The target is the restriction system protein Mrr-like N-terminal domain-containing protein from the Parcubacteria group.

Target sequence: MFKSSFPGKWGVEDLIVFSLYLSGKDKKQGLDFEDLTNECFKNFPQVFCLKKYPVWPDTRKLDRPLRDLRRKGLIKNDIKWRFFLTAKGEKIAREASKLLSQKKLFNF

Starting binder: SKEIKAEIKRLSKRKKELKDLVENNKDFMEAIKNGSAKTPSARLAFSQLEELMVVASRIKELKAQL

The two are predicted to dock like this:
């Protein structure tokens, strides 16, 4: 995750982790599925839009990636199904942010 | 082919434009530092980063055809 051809090889899972990181104060309270979908869509519309109607989000893009991210220990949820970054997920997002801030986009 | 090389040149120009737009966006840099996409300008820069990934991938694909 975030390893190869950074950031040119970011997959859907990477974008979800990063969108949670970018959610500001909401990551402390957690984002439910609809709020997380909206956050992903607002930041990365090309990946998370409905292809036929790109002004609308495609919630299906999160189903399997969320399950996989939970299995990898990068996100967690509470009993109300609000999603949070784990400490591991937060660390990965901060490392990606550091690389972006150092203008390491030349690998594109 | 001349057509493939011309398209690579066009996409490379767009790639440089997108790289400059994202890297010089102060709201983008603040958002990644603070973990908060607060403004439409920052969200635009993330969408430009998304396009940059697509353009870079397309260039790589076209170069493999030469």
């Amino acid at each position: 995750m975030f390893k190869s051809s950074f950031p040119g090889k970011w997959g859907v899972e990477d974008l979800i982790v990063f969108s949670l990181y970018l959610s500001g104060k909401d990551k402390k309270q957690g984002l439910d599925f609809e709020d997380l979908t909206n956050e992903c869509f607002k930041n990365f519309p090309q990946v998370f839009c409905l292809k036929k109607y790109p002004v609308w989000p495609d919630t299906r893009k999160l189903d399997r990636p969320l399950r996989d991210l939970r299995r990898k220990g990068l996100i967690k949820n509470d009993i109300k199904w609000r999603f949070f970054l784990t400490a591991k997920g937060e660390k990965i997002a901060r490392e990606a942010s550091k690389l972006l801030s150092q203008k390491k986009l030349f690998n594109f | 082919s001349k057509e493939i090389k011309a398209e690579i040149k066009r996409l490379s120009k767009r790639k440089k434009e997108l790289k400059d737009l994202v890297e010089n966006n102060k709201d983008f840099m603040e958002a990644i530092k603070n973990g908060s996409a607060k403004t439409p300008s920052a969200r635009l820069a993330f969408s430009q980063l998304e396009e940059l990934m697509v353009v870079a991938s397309r260039i790589k694909e076209l170069k493999a055809q030469l």

All structures and binding outcomes described here are computational predictions, and none has been measured.

## Variant 1: I32V/E50D

I32V/E50D is a poorer predicted binder than the starting design, which remains the baseline. Both replacements shorten a side chain. In binder helix 2, V32 keeps its backbone hydrogen bonds to target Y21 and S97 but loses contact with F18 and S101. In helix 3, D50 no longer reaches target P45 or V47. Either loss could be responsible.

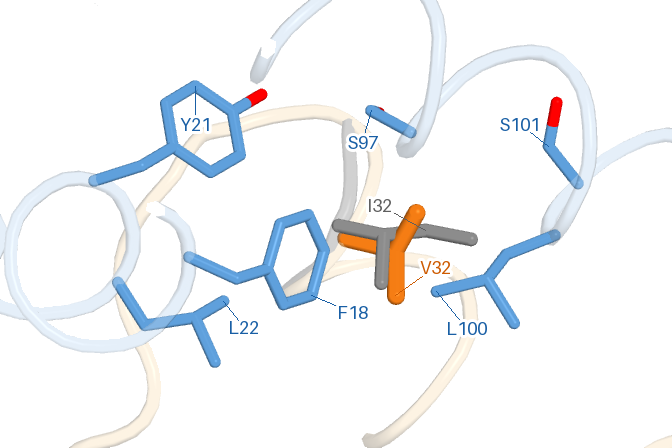
I32V near target F18, Y21, S97, L100 and S101, with the old side chain gray, the new one orange and target residues blue. The close-ups each come from a single predicted structure, whose polar contacts are dashed; some don't hold up in repeat predictions, and the text doesn't count them.

## Variant 2: A37V

A37V is predicted to strengthen binding and enters the baseline. Like alanine, this loop valine rests against target L22 and forms a backbone hydrogen bond with it. Its partner is unchanged, but the larger, branched side chain may cover the leucine more fully.

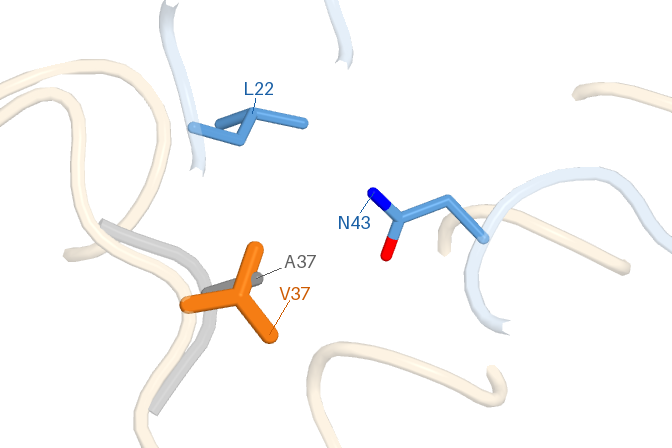
A37V beside target L22 and N43.

## Variant 3: I4N/F46A

I4N/F46A is expected to enhance affinity, and both replacements are carried forward. Position 4, in helix 1, has no persistent target contact before or after. In helix 3, A46 gives up the phenylalanine's contacts with target F18 and L22 while retaining N43 and F44, and binder L49 now meets target W10. Removing the ring may let the helix settle differently, although its effect is not separated from that of I4N.

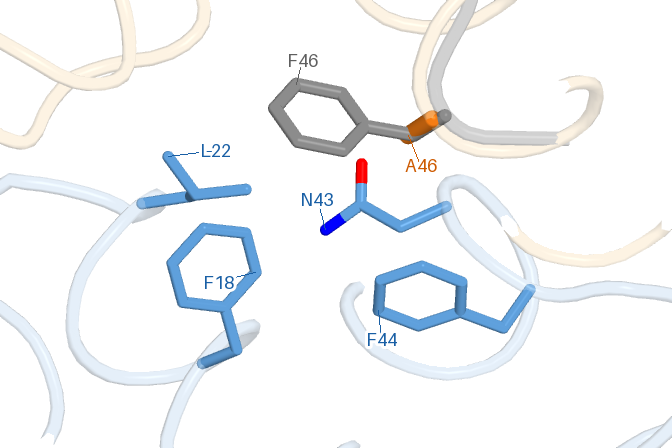
F46A with target F18, L22, N43 and F44.

## Variant 4: I32L

I32L is predicted to be neutral, so isoleucine stays. Leucine lies against the same target residues, F18, S97, L100 and S101, although the backbone hydrogen bond to S97 is lost. This partly hydrophobic site appears to accept either isomer.

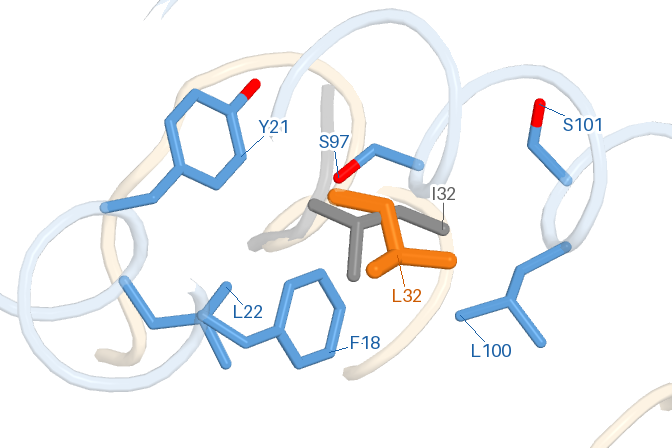
I32L among target F18, Y21, S97, L100 and S101.

## Variant 5: E23Y/A46Y

With E23Y/A46Y, the modelled interface deteriorates sharply, and the baseline stands. Previously, binder E23 in helix 1 lay against target K103, and A46 against target N43 and F44. Either tyrosine might crowd its site, but the variant cannot be placed reliably on the target, so its contacts are unknown.

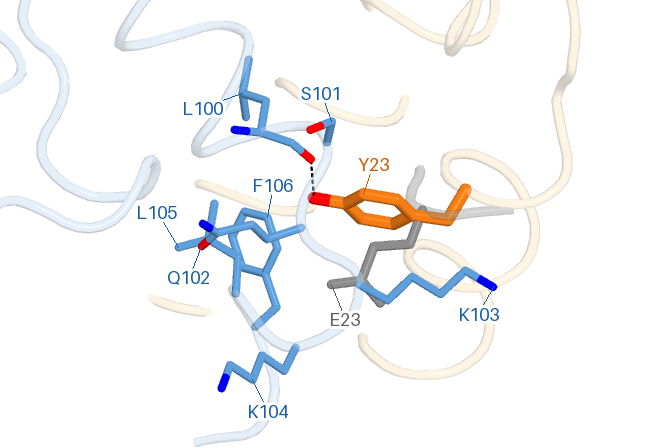
E23Y beside the target segment from L100 to F106.

## Variant 6: K15M/V54A

K15M/V54A leaves predicted affinity essentially unchanged and is not adopted. In helix 1, M15 preserves the packing on target F108 but cannot donate the lysine's hydrogen bond to that residue's backbone. In helix 3, A54 loses a marginal contact with target Q46. Neither lost interaction seems essential.

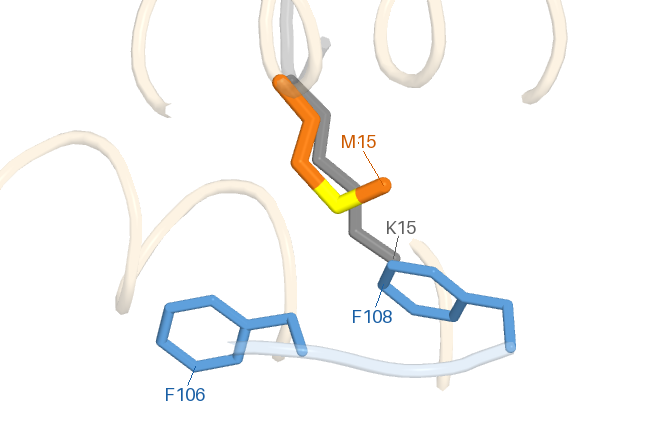
K15M near target F106 and F108.

## Variant 7: E50R/E51L

E50R/E51L is predicted to be neutral, and the baseline is kept. Binder R50 forfeits the glutamate's hydrogen bonds to the backbone of target Q46 and V47. It packs instead against target L15, F44 and V47, bringing its positive charge near K9. Binder L51 loses a faint contact with target Q46. The new packing may offset the lost bonds and the repulsion.

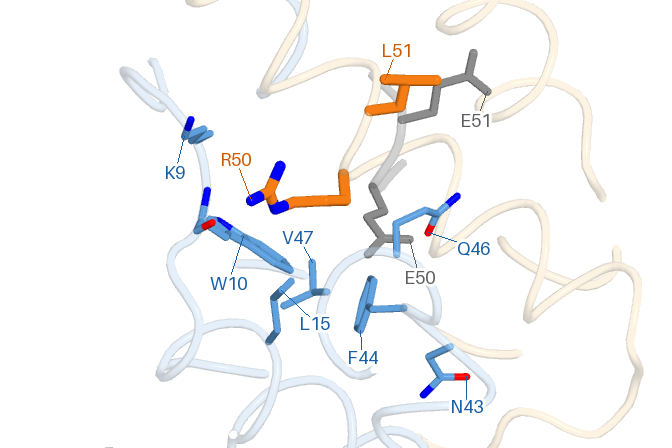
E50R/E51L with target K9, L15, F44, Q46 and V47.

## Variant 8: I32M/R43A

I32M/R43A is predicted to be strongly deleterious and is discarded. In the baseline, R43 in helix 3 forms a salt bridge with target E39, hydrogen-bonds to N43 and lies against the like-charged K42. Alanine cannot make those polar side-chain interactions, and methionine adds flexibility at position 32. No dependable model of the complex emerges to apportion the loss.

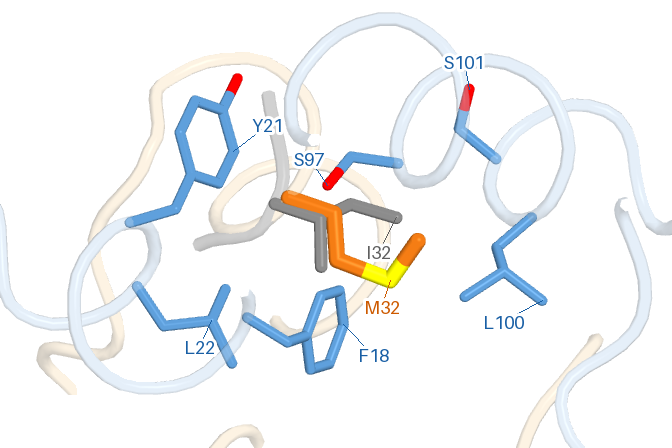
I32M among target F18, Y21, S97, L100 and S101.

## Variant 9: M29H/R43Q

M29H/R43Q is a far poorer predicted binder, leaving the baseline in place. Histidine substitutes a polar ring for the helix 2 methionine that touched target S101, while uncharged glutamine cannot form a salt bridge with target E39. The binding mode is too uncertain to show which matters.

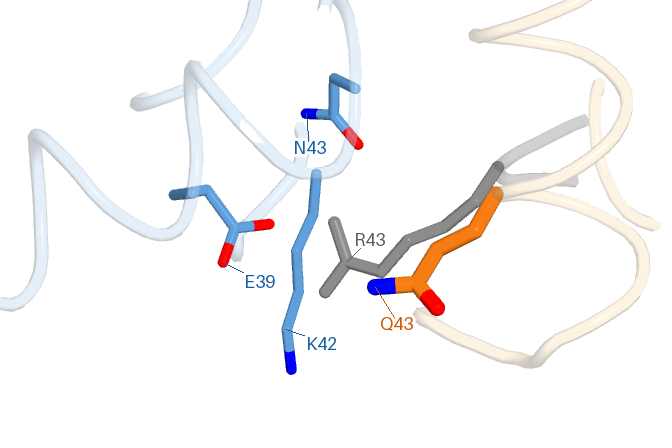
R43Q near target E39, K42 and N43.

## Variant 10: K19M/F28L

K19M/F28L is expected to reduce affinity greatly and is not retained. Binder K19 in helix 1 only grazed target F106, as F28 in helix 2 did target F18 and L100. These slight contacts do not explain why the variant lacks a credible bound arrangement.

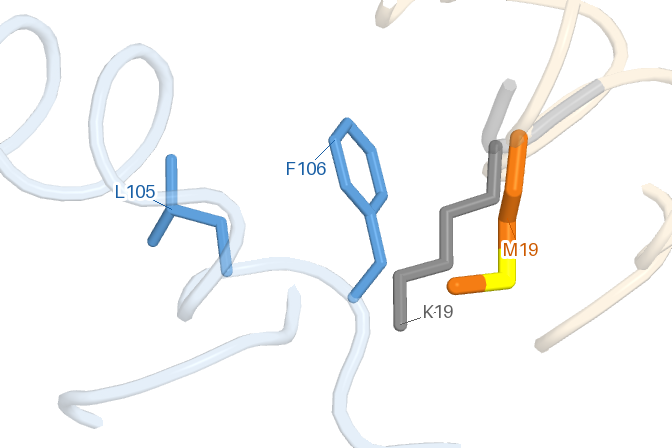
K19M beside target L105 and F106.

## Variant 11: F28I/A46Y

F28I/A46Y is predicted to weaken binding severely, so the baseline holds. Its placement on the target is unresolved. Tyrosine at binder position 46, facing target N43 and F44, is shared with variant 5 and is therefore suspect, though never tested alone. Size is an incomplete explanation, since the starting design accommodated phenylalanine there.

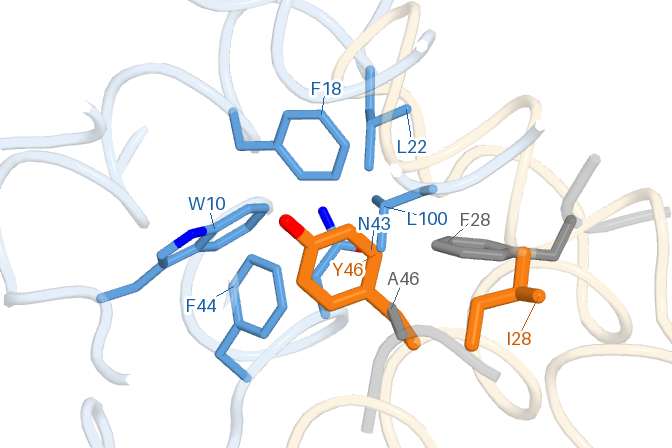
F28I/A46Y laid onto the earlier design's pose, with target W10, F18, L22, N43, F44 and L100.

## Variant 12: R43L/A46T

With R43L/A46T, predicted binding is about the same, and neither replacement is kept. Binder L43 loses the salt bridge to target E39 and its hydrogen bond, but packs on K42 and N43 without charge repulsion. Binder T46 leaves target F44 and hydrogen-bonds to N43, possibly compensating. The salt bridge is thus dispensable in this combination.

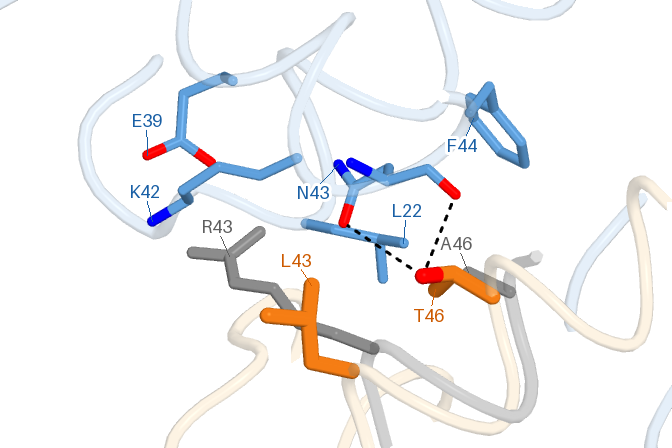
R43L/A46T with target E39, K42, N43 and F44.

## Variant 13: M53I

M53I has little effect on predicted affinity, and methionine remains. The isoleucine in helix 3 keeps contact with target W10 and adds F106, while binder L52 loses target F108. This aromatic patch seems to suit either nonpolar side chain.

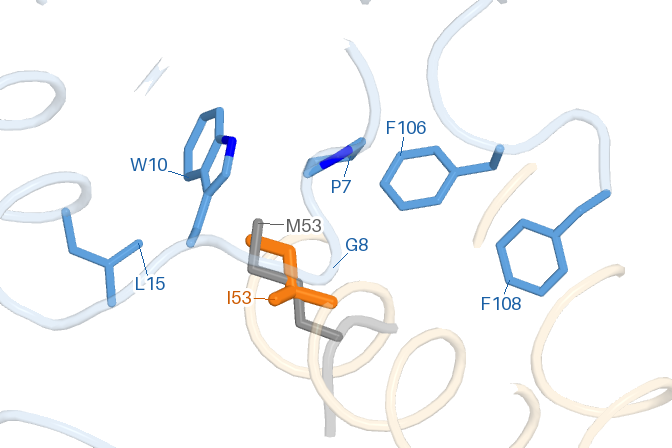
M53I near target W10, F106 and F108.

## Variant 14: M29Y/I32M

M29Y/I32M is a much poorer predicted binder and is set aside. Binder Y29 keeps target S101 and adds K103, M32 loses only S101, and new contacts with target L105 appear elsewhere. These changes do not account for so large a decline, although M32 also featured in variant 8.

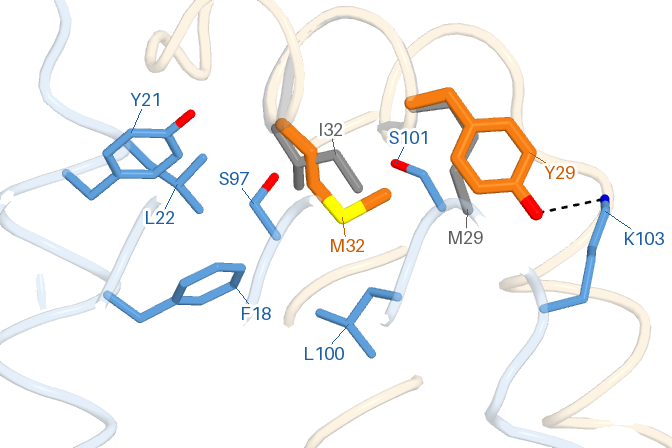
M29Y/I32M with target F18, Y21, S97, L100, S101 and K103.

## Variant 15: E23I/R43L

With E23I/R43L, the modelled interface deteriorates markedly, and the baseline is unchanged. No trustworthy bound structure is obtained. Because L43 was tolerated in variant 12, the cause may be the loss of binder E23, whose charge complements target K103, or the absence of T46 to compensate.

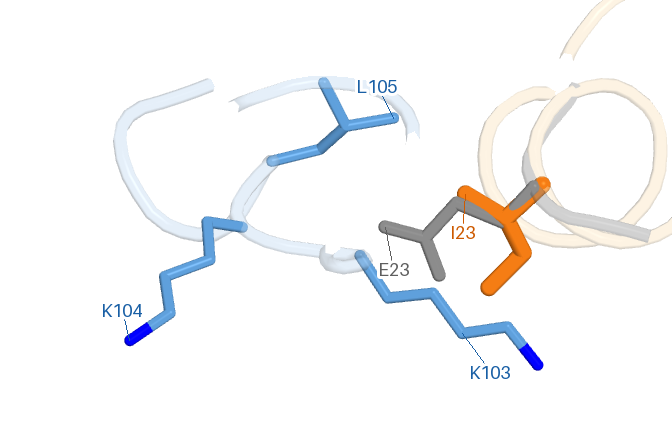
E23I laid onto the earlier design's pose, beside target K103, K104 and L105.

## Variant 16: K15R/V54E

K15R/V54E is predicted to be beneficial, and both replacements join the baseline. Binder R15 still packs on target F108 but loses the hydrogen bond to its backbone. Binder K19 now contacts F108 and bonds to the backbone of target F106 and F108. Where V54 merely brushed target Q46, E54 forms a salt bridge with K9. Both sets of new interactions may contribute.

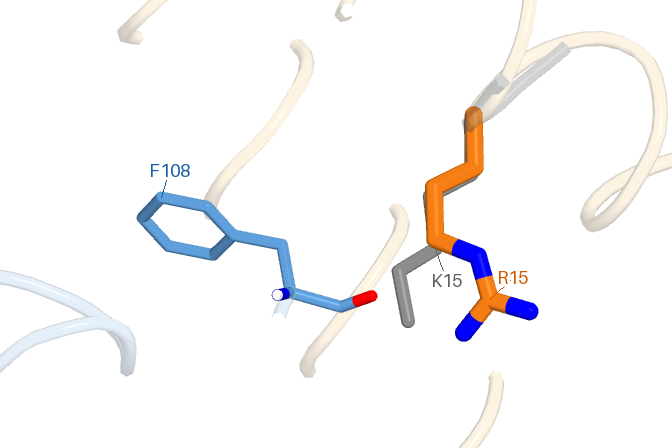
K15R beside target F108.

## The resulting design

The best design carries I4N/K15R/A37V/F46A/V54E. It is a far better predicted binder than the starting design, and its interface is modelled with confidence.

Final binder: SKENKAEIKRLSKRRKELKDLVENNKDFMEAIKNGSVKTPSARLAASQLEELMEVASRIKELKAQL

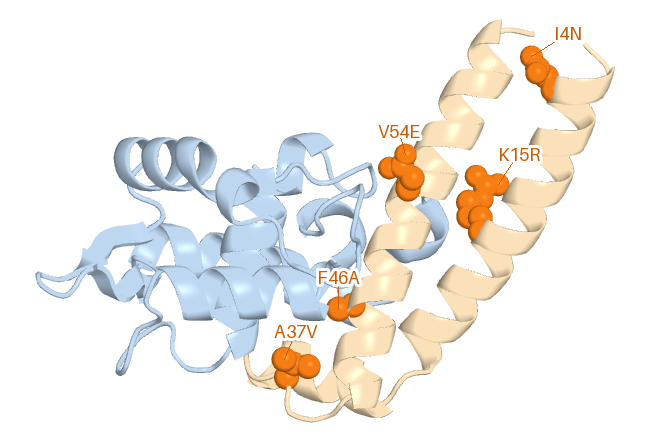
The final complex, with the target pale blue, the binder pale orange and side chains that differ from the start as orange spheres.

The predictions favor nonpolar packing bordered by complementary charges. Binder position 32 suits isoleucine or leucine against target F18 and L100, and position 37 prefers valine to alanine against target L22. Methionine or isoleucine serves at position 53, beside target W10. Long, basic side chains at binder positions 15 and 19 engage the target's C-terminal end around F108.

Along helix 3, the favored arrangement has a small residue at 46, R43 paired with target E39, E50 bonded to the backbone of target Q46 and V47, and E54 paired with target K9, although positions 43 and 50 tolerate some alternatives. The predictions discourage tyrosine at 46, methionine at 32, the shortened V32/D50 pair, and replacement of binder K19, E23, F28 or M29. These cautions all rest on paired replacements, so individual responsibility remains uncertain.